Reading an antibody interface on Salmonella pathogenicity island 2 protein C

A helical tyrosine, offering both an aromatic face and a hydroxyl, stands out at this largely helical site on Salmonella pathogenicity island 2 protein C. The binder is an antibody Fv. All structures and binding effects here are computed, and none has been checked by experiment.

Target: MSEEGFMLAVLKGIPLIQDIRAEGNSRSWIMTIDGHPARGEIFSEAFSISLFLNDLESLPKPCLAYVTLLLAAHPDVHDYAIQLTADGGWLNGYYTTSSSSELIAIEIEKHLALTCILKNVIRNHHKLYSGGV

Starting Fv: VH: DVQLQESGPSLVKPSQTLSLTCSVTGDSSSIFFLSWIRKFPGNRLEYMGYVLYDGNAFYNPSLKSRISITRDTSKNQYYLDLNSVTTEDTATYYCANFFLYYWGQGTLVTVSA VL: DIVLTQSPATLSVTPGNSVSLSCRASQSVSSVLHWYQQKSHESPRLLIKFASSLHSGIPSRFSGSGSGTDFTLSINSVETEDFGMYFCQQLDDFPYTFGGGTKLEIK

This is the structural model for those sequences.
């Protein structure tokens, strides 16, 4: 089975991941993870998952610093990185093909949980700047 | 390793302001945001709010205009002020990092006439 | 506010037996749920983060499971030092909230 076929089979077996479809070529795809917009990309012996944080145009400068510092302060931070694209801000994580599907699912749940924490901090700060308390 | 330690008065009269300090010592590189939590008699925990590295703070709506959380960047200290206290504010007060992984030992504050 | 409902309120167990503690959220918190132990006169101690990830230094007899709204903390072969209060806590939506706790006591 190709690396691409193996990774898709793993992802399709994870109940939180839905609406998987190709984006352009066979090595890029889009999906949702527990209703959150996500993207995937396949590499030689790994794949990446990117979870959407916020629209780039709506992300105030202080929010980027907050999420960056929160990532740096987290004791279990490994290969998570914030990526800014024309489509918005994303939390990137990398996964190896040598891991079992059960381990990958656990790591994706942590990736999602961290994304949710960061999104909540962004939302709280946005309320402050919009005249909320 | 990082250590968090709460300090302040153990007895406050109704209508006064409860003021506490959290001192951060040891490896403080993991403490950029700080949370305050309290535990009421009867074991109910309430998240009070957090302060960000730049001094902006977010408060539980249940505490609204009564609460202020601030920091002193030069001293690695964080402060909790709770105004207009009543006996219902009697609790053990904790500081913790944002993720709530590292907690202080807590300080009991009794509000009594 | 997200309400976390823990059950049972009190759980009596003989050391050596296994137990499961329940935490149910009023809405999905994904896996942004942590479990804490608190013994008398101590601060809360983190056991499980992100629903299932064992915190460093916590014995492997502790485990967590669940996602969304239903979560379980399991203790395999309870030891005498495990008695105390157990709380779940969500960090998904502000204000962050705790469950009402489960008291684990000797039978």
């Amino acid at each position: 089975m190709s690396e691409e076929g193996f990774m898709l089979a793993v992802l399709k077996g994870i109940p939180l991941i839905q609406d998987i479809r190709a984006e352009g070529n066979s090595r890029s795809w889009i999906m949702t993870i527990d209703g959150h917009p996500a993207r995937g990309e396949i590499f030689s012996e790994a794949f990446s998952i990117s979870l959407f944080l916020n629209d780039l145009e709506s992300l105030p400068k202080p929010c980027l610093a907050y999420v960056t510092l929160l990532l740096a302060a987290h004791p279990d931070v490994h290969d998570y990185a914030i990526q800014l694209t024309a489509d918005g801000g994303w939390l990137n994580g990398y996964y190896t093909t040598s891991s079992s599907s059960e381990l990958i699912a656990i790591e994706i749940e942590k990736h999602l949980a961290l994304t949710c924490i960061l999104k909540n901090v962004i939302r709280n700060h946005h309320k402050l700047y919009s005249g909320g308390v | 390793d990082v250590q968090l330690q709460e300090s302040g008065p153990s007895l406050v009269k109704p209508s006064q302001t409860l003021s506490l300090t959290c001192s951060v010592t040891g490896d403080s590189s993991s403490i950029f945001f700080l949370s305050w939590i309290r535990k009421f008699p009867g074991n109910r925990l309430e998240y009070m709010g957090y302060v960000l590295y730049d001094g902006n703070a977010f408060y539980n709506p249940s505490l609204k205009s009564r609460i202020s959380i601030t920091r002193d960047t030069s001293k690695n200290q964080y402060y909790l002020d709770l105004n207009s206290v009543t006996t219902e504010d009697t609790a053990t007060y904790y500081c913790a990092n944002f993720f709530l992984y590292y907690w202080g030992q807590g300080t009991l504050v009794t509000v009594s006439a | 506010d997200i309400v976390l409902t823990q059950s049972p309120a009190t759980l009596s167990v003989t050391p050596g037996n296994s137990v499961s503690l329940s935490c149910r959220a009023s809405q999905s918190v994904s896996s942004v749920l942590h479990w804490y132990q608190q013994k008398s006169h101590e601060s809360p101690r983190l056991l499980i983060k992100f629903a299932s990830s064992l915190h460093s230094g916590i014995p492997s007899r502790f485990s967590g499971s669940g996602s969304g709204t239903d979560f379980t903390l399991s203790i395999n072969s309870v030891e005498t030092e495990d008695f105390g209060m157990y709380f779940c806590q969500q960090l998904d939506d502000f204000p962050y909230t705790f469950g009402g706790g489960t008291k684990l006591e000797i039978k």

Numbering is sequential along each chain. H: and L: mark the binder's heavy and light chains, and unprefixed residues belong to the target. That tyrosine is Tyr66, which the heavy chain covers along with Leu69 and Leu70, while the light chain lies along the helix bearing Ala113, Ile117 and Asn120. Each candidate is built on and compared with the running best, initially the starting Fv.

The first candidate combines H:tyrosine 53 to phenylalanine, H:phenylalanine 99 to leucine and L:serine 52 to threonine, and predicted affinity falls. The pose shifts, taking H:53 in CDR-H2 from Ala65, Tyr66 and Leu69 to Leu70, Ala73 and His74. In CDR-H3, leucine loses the ring's contacts with Leu70, His74 and Ile117, while L:52 gives up a marginal touch on Ile106. New light-chain contacts apparently fail to compensate, though no single substitution can be blamed.

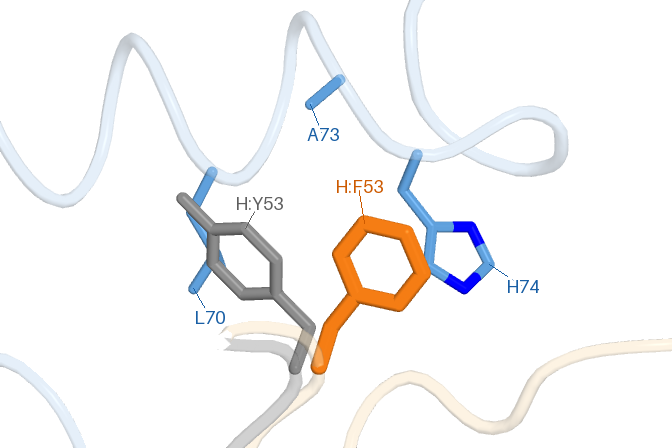
H:tyrosine 53 to phenylalanine near Leu70, Ala73 and His74, with the old binder overlaid on the new pose, the old side chain gray, the new orange and target residues blue. Here and below, any dashes link polar atoms that lie close in one sampled model; a bond that most other predictions lack is treated as absent in the text.

With L:phenylalanine 50 to arginine, predicted affinity holds level. The CDR-L2 ring lies against His74, Lys110, Ala113 and Ile117, whereas arginine, in a different pose, forms a salt bridge with Asp34 and touches Leu112. This looks like an even trade of nonpolar contact for charge pairing, and the starting Fv stays.

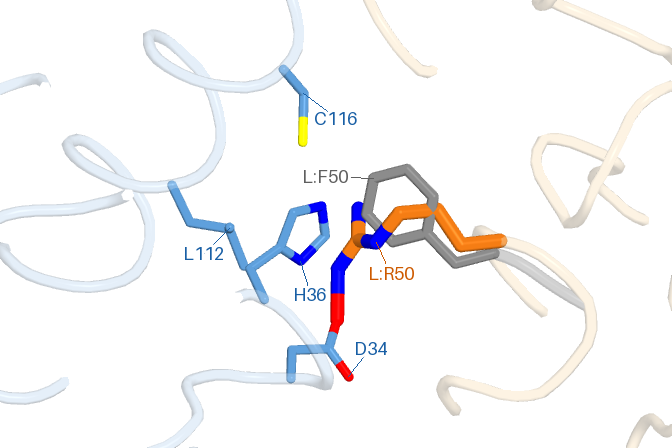
L:phenylalanine 50 to arginine near Asp34, His36, Leu112 and Cys116, with the old binder overlaid on the new pose.

L:serine 31 to threonine raises predicted affinity. In CDR-L1, serine only grazes Glu109 and Ala113, but threonine hydrogen bonds to the backbone of both and rests against Glu109. Its branched side chain may hold the hydroxyl in a better orientation. L:Ser52 also gains a hydrogen bond to Glu109, while L:Phe50 leaves Ile117. This becomes the running best.

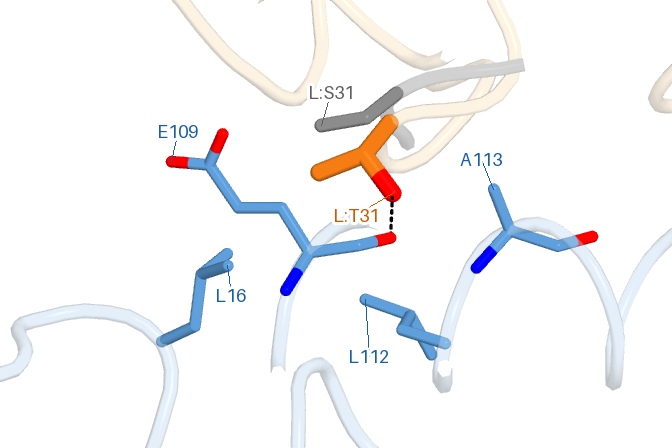
L:serine 31 to threonine beside Leu16, Glu109, Leu112 and Ala113.

Next comes L:phenylalanine 50 to serine, and predicted affinity falls sharply. Contacts with His74, Lys110 and Ala113 give way to a hydrogen bond with Asp34 in another pose. Serine probably offers too little nonpolar surface to replace the ring, and it lacks arginine's compensating charge.

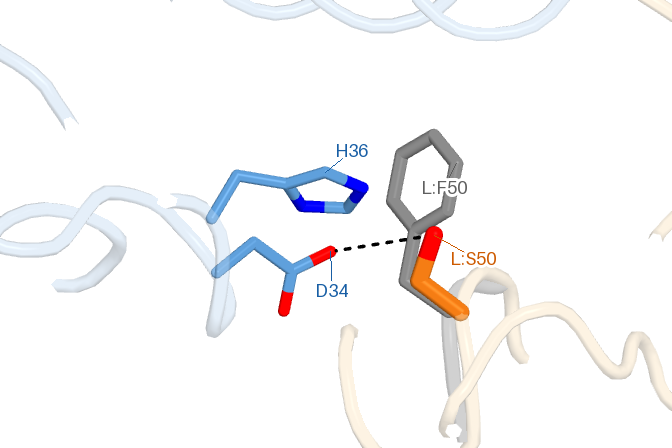
L:phenylalanine 50 to serine near Asp34 and His36, with the old binder overlaid on the new pose.

Together, H:aspartate 54 to isoleucine, H:asparagine 56 to methionine and L:serine 28 to tyrosine bring a large fall in predicted affinity. Both original CDR-H2 residues hydrogen bond to Tyr66. In the altered pose, isoleucine touches Tyr66 and Leu70, methionine reaches Lys127 and Leu128, and L:28 loses its faint contact with Asp34. Stripping Tyr66 of these polar partners is a plausible cause, but the effects are not separable.

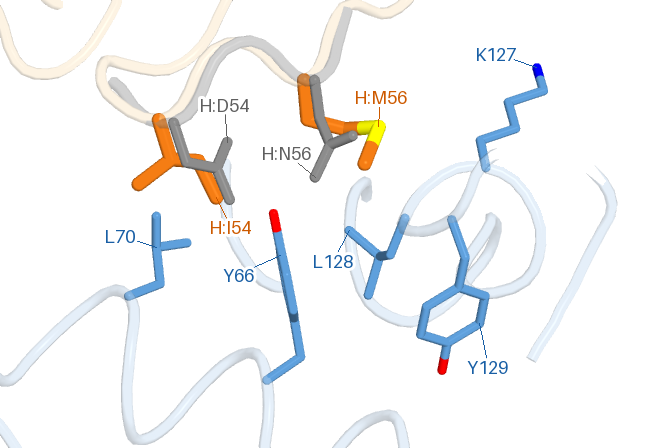
H:asparagine 56 to methionine and H:aspartate 54 to isoleucine near Tyr66, Leu70, Lys127, Leu128 and Tyr129, with the old binder overlaid on the new pose.

Predicted affinity drops steeply with H:tyrosine 53 to valine. The ring covers Tyr66 and Leu69, while valine, presumably too short, makes no lasting contact. Across the interface, L:Thr31 also loses its bond to Ala113.

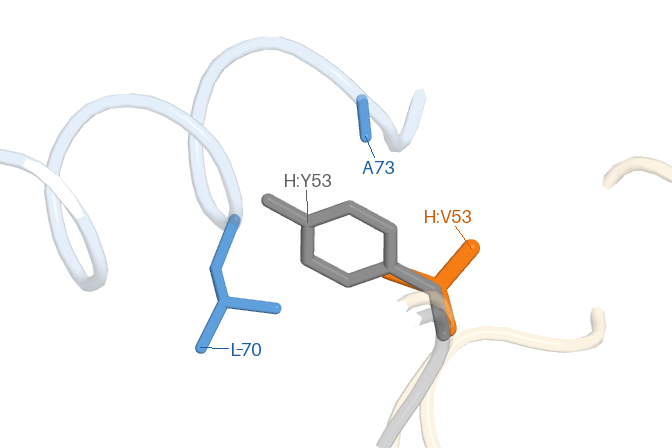
H:tyrosine 53 to valine, shown with Leu70 and Ala73.

The candidate carrying H:aspartate 54 to leucine, L:phenylalanine 50 to tryptophan and L:aspartate 92 to methionine falls far in predicted affinity. Beforehand, H:Asp54 bonds to Tyr66, L:Phe50 meets His74, Lys110 and Ala113, and L:Asp92 skims Cys116, Asn120 and Arg123. The new complex cannot be modeled reliably, so contacts offer no explanation.

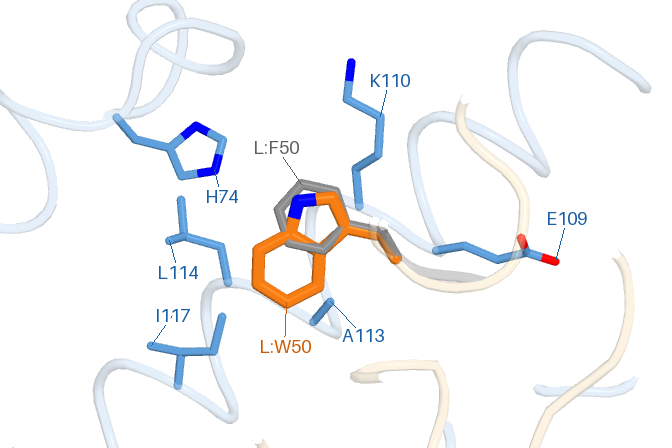
L:phenylalanine 50 to tryptophan near His74, Glu109, Lys110, Ala113, Leu114 and Ile117, with the variant overlaid on the earlier pose.

Changing L:threonine 31 to asparagine lowers predicted affinity. The amide keeps the backbone hydrogen bond to Glu109 but merely rests against Ala113. Threonine's compact hydroxyl seems better spaced for this stretch of helix.

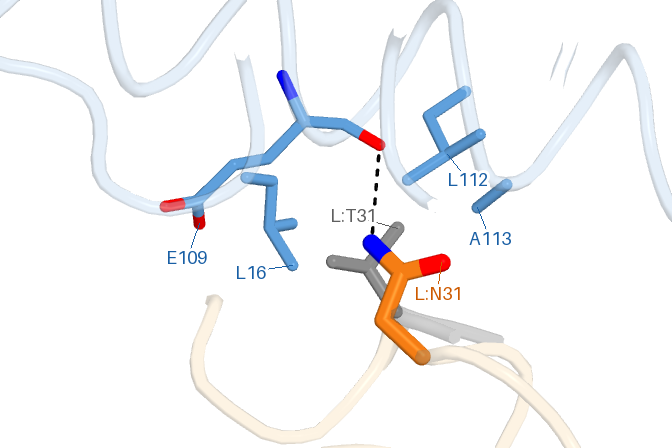
L:threonine 31 to asparagine beside Leu16, Glu109, Leu112 and Ala113.

H:phenylalanine 32 to tyrosine, L:phenylalanine 50 to valine and L:phenylalanine 94 to leucine leave predicted affinity about the same. H:32 in CDR-H1 still covers Leu69 and Ala73, L:94 in CDR-L3 still meets Asn124, and valine keeps Lys110 and Ala113 while losing His74. Elsewhere, gains at Leu128 and Pro75 accompany losses that include hydrogen bonds to His74 and Ala113. These positions seem tolerant, although opposing effects could cancel. The running best is unchanged.

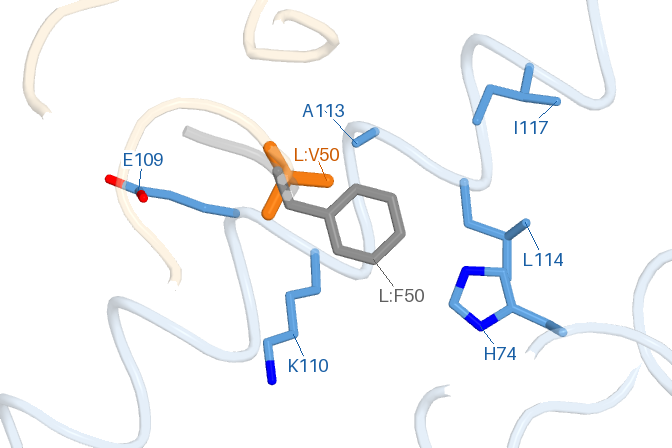
L:phenylalanine 50 to valine among His74, Glu109, Lys110, Ala113, Leu114 and Ile117.

For H:tyrosine 53 to methionine, the fall in predicted affinity is large. Methionine reaches Leu69 but not Tyr66, and L:Thr31 again loses its Ala113 bond. Taken with valine, this suggests that a broad ring spanning both target residues matters more than hydrophobicity alone.

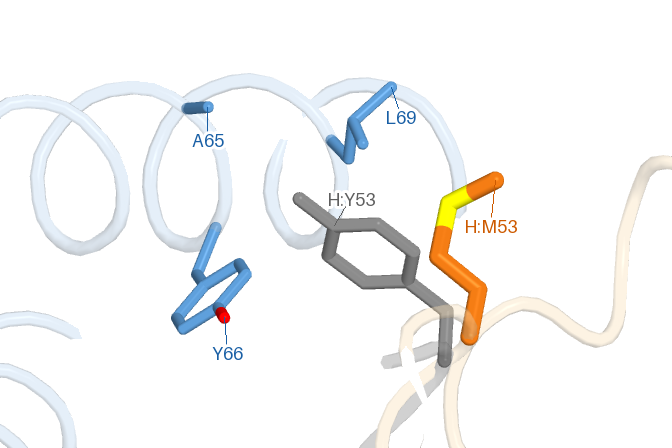
H:tyrosine 53 to methionine beside Ala65, Tyr66 and Leu69.

L:tyrosine 96 to tryptophan sends predicted affinity far down. This CDR-L3 residue still touches Asn120 but no longer hydrogen bonds to it, L:Phe94 loses Asn124, and the L:Thr31 bond to Ala113 goes. The bulkier indole probably fits poorly where a hydroxyl meets the target's amide.

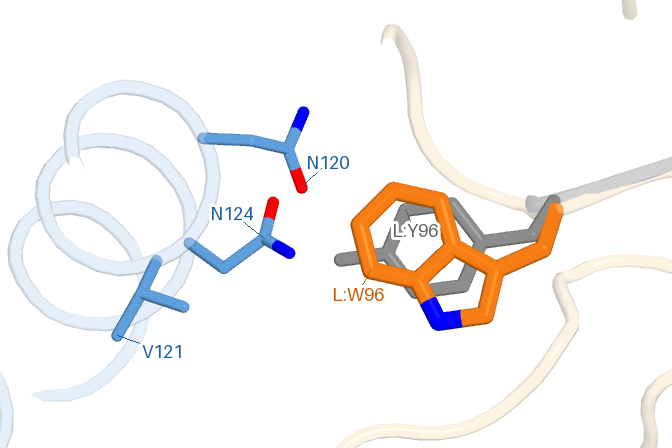
L:tyrosine 96 to tryptophan beside Asn120, Val121 and Asn124.

With H:phenylalanine 33 to tyrosine, predicted affinity falls heavily. The CDR-H1 ring keeps Tyr66 and Leu70 and even adds a hydrogen bond to the Tyr66 backbone, while L:Thr31 loses its Ala113 bond. The contacts do not account for so large a fall, though burying a hydroxyl in nonpolar surroundings may be costly.

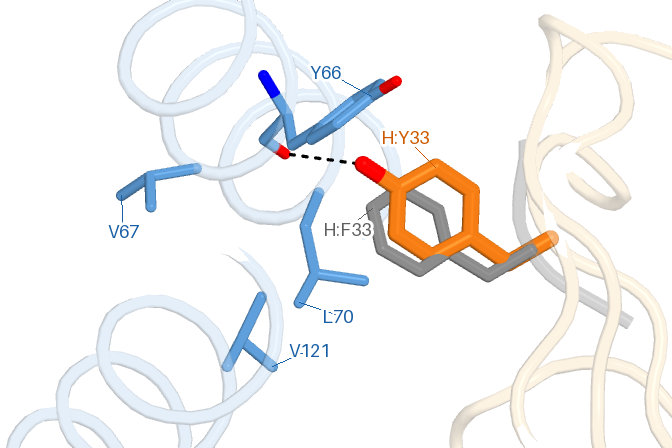
H:phenylalanine 33 to tyrosine among Tyr66, Val67, Leu70 and Val121.

Predicted affinity rises with H:phenylalanine 58 to tyrosine. The CDR-H2 ring retains Asn124 and His125 and now also reaches Leu128. No new hydrogen bond appears, so the gain may come from fuller coverage of a partly polar patch that can accommodate a hydroxyl. This is the new running best.

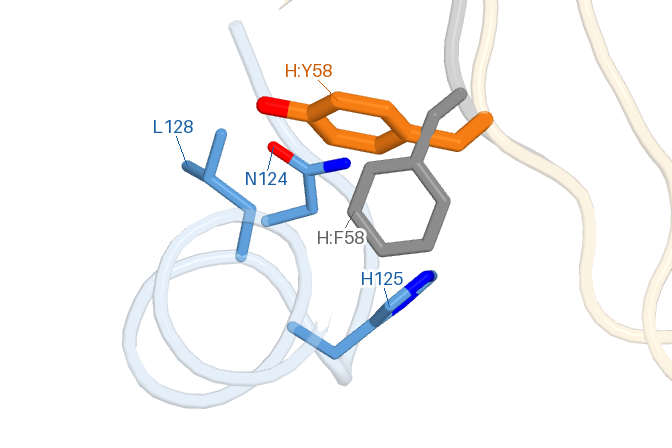
H:phenylalanine 58 to tyrosine beside Asn124, His125 and Leu128.

Combining H:phenylalanine 99 to proline, L:serine 53 to glycine and L:tyrosine 96 to phenylalanine cuts predicted affinity severely. In a different pose, proline touches only Ala113 in place of Leu70, His74 and Ile117, and glycine loses light contacts with Ile106 and Lys110. L:Phe96 stays against Asn120 but lacks the hydroxyl that now bonds to Asn120 and Asn124. Either the lost ring or the lost hydroxyl could contribute.

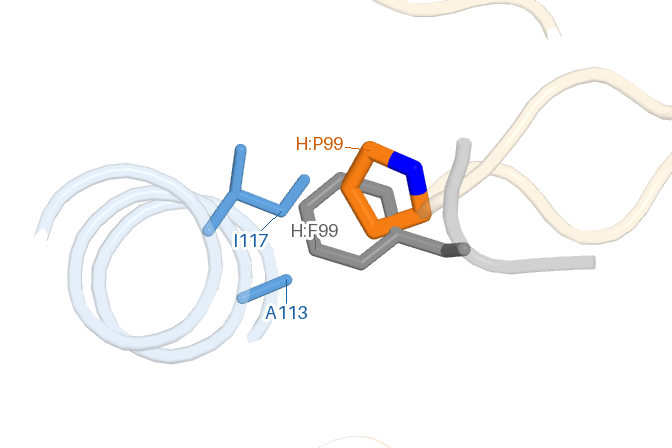
H:phenylalanine 99 to proline near Ala113 and Ile117, with the old binder overlaid on the new pose.

With H:serine 28 to threonine, H:asparagine 56 to isoleucine and L:aspartate 92 to tyrosine, predicted affinity rises. H:28 has no stable contact either way. Isoleucine gives up the Tyr66 hydrogen bond and only brushes Tyr66, Leu128 and Tyr129. L:Tyr92 keeps the bond from its backbone to Arg123 and lays its ring on Cys116, while L:Asp93 gains a hydrogen bond to Asn120. These CDR-L3 contacts may explain the rise, but credit belongs to the set, which is carried forward.

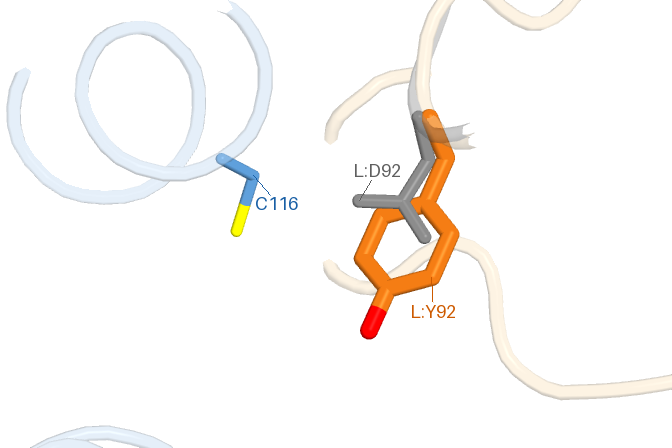
L:aspartate 92 to tyrosine beside Cys116.

That candidate is the overall best, with a confidently modeled interface and predicted affinity far above the start. It carries H:Thr28, H:Ile56, H:Tyr58, L:Thr31 and L:Tyr92.

Final Fv: VH: DVQLQESGPSLVKPSQTLSLTCSVTGDTSSIFFLSWIRKFPGNRLEYMGYVLYDGIAYYNPSLKSRISITRDTSKNQYYLDLNSVTTEDTATYYCANFFLYYWGQGTLVTVSA VL: DIVLTQSPATLSVTPGNSVSLSCRASQSVSTVLHWYQQKSHESPRLLIKFASSLHSGIPSRFSGSGSGTDFTLSINSVETEDFGMYFCQQLYDFPYTFGGGTKLEIK

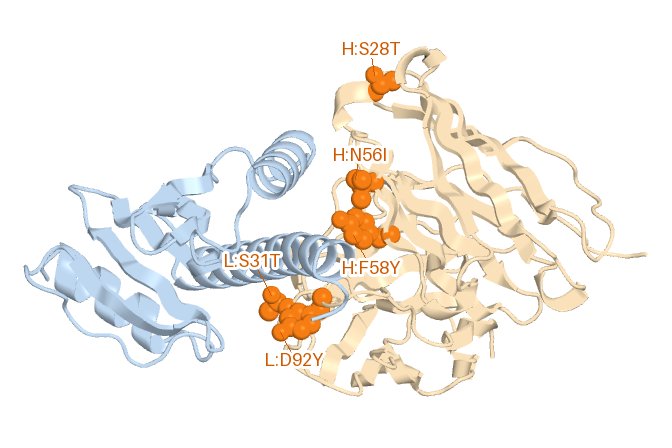
The whole final complex, with the target pale blue, the binder pale orange and side chains that differ from the start as orange spheres.

For this target, the predictions favor aromatic cover over the nonpolar patch running from Tyr66, Leu69 and Leu70 to Ile117: tyrosine at H:53, phenylalanine at H:33 and, less directly tested, the rings at H:98 and H:99. They favor threonine at L:31 against the Glu109 and Ala113 backbone, tyrosine at L:96 bonding to Asn120 and Asn124, and tyrosine at H:58 reaching Leu128. With less certainty, they support a ring at L:92 over Cys116 and keeping H:Asp54 as a polar partner for Tyr66, while the bond from H:56 appears dispensable. L:50 seems to accept nonpolar contact or a compensating salt bridge. The choices they disfavor are valine or methionine at H:53, an added hydroxyl at H:33, asparagine at L:31, serine at L:50 and tryptophan at L:96.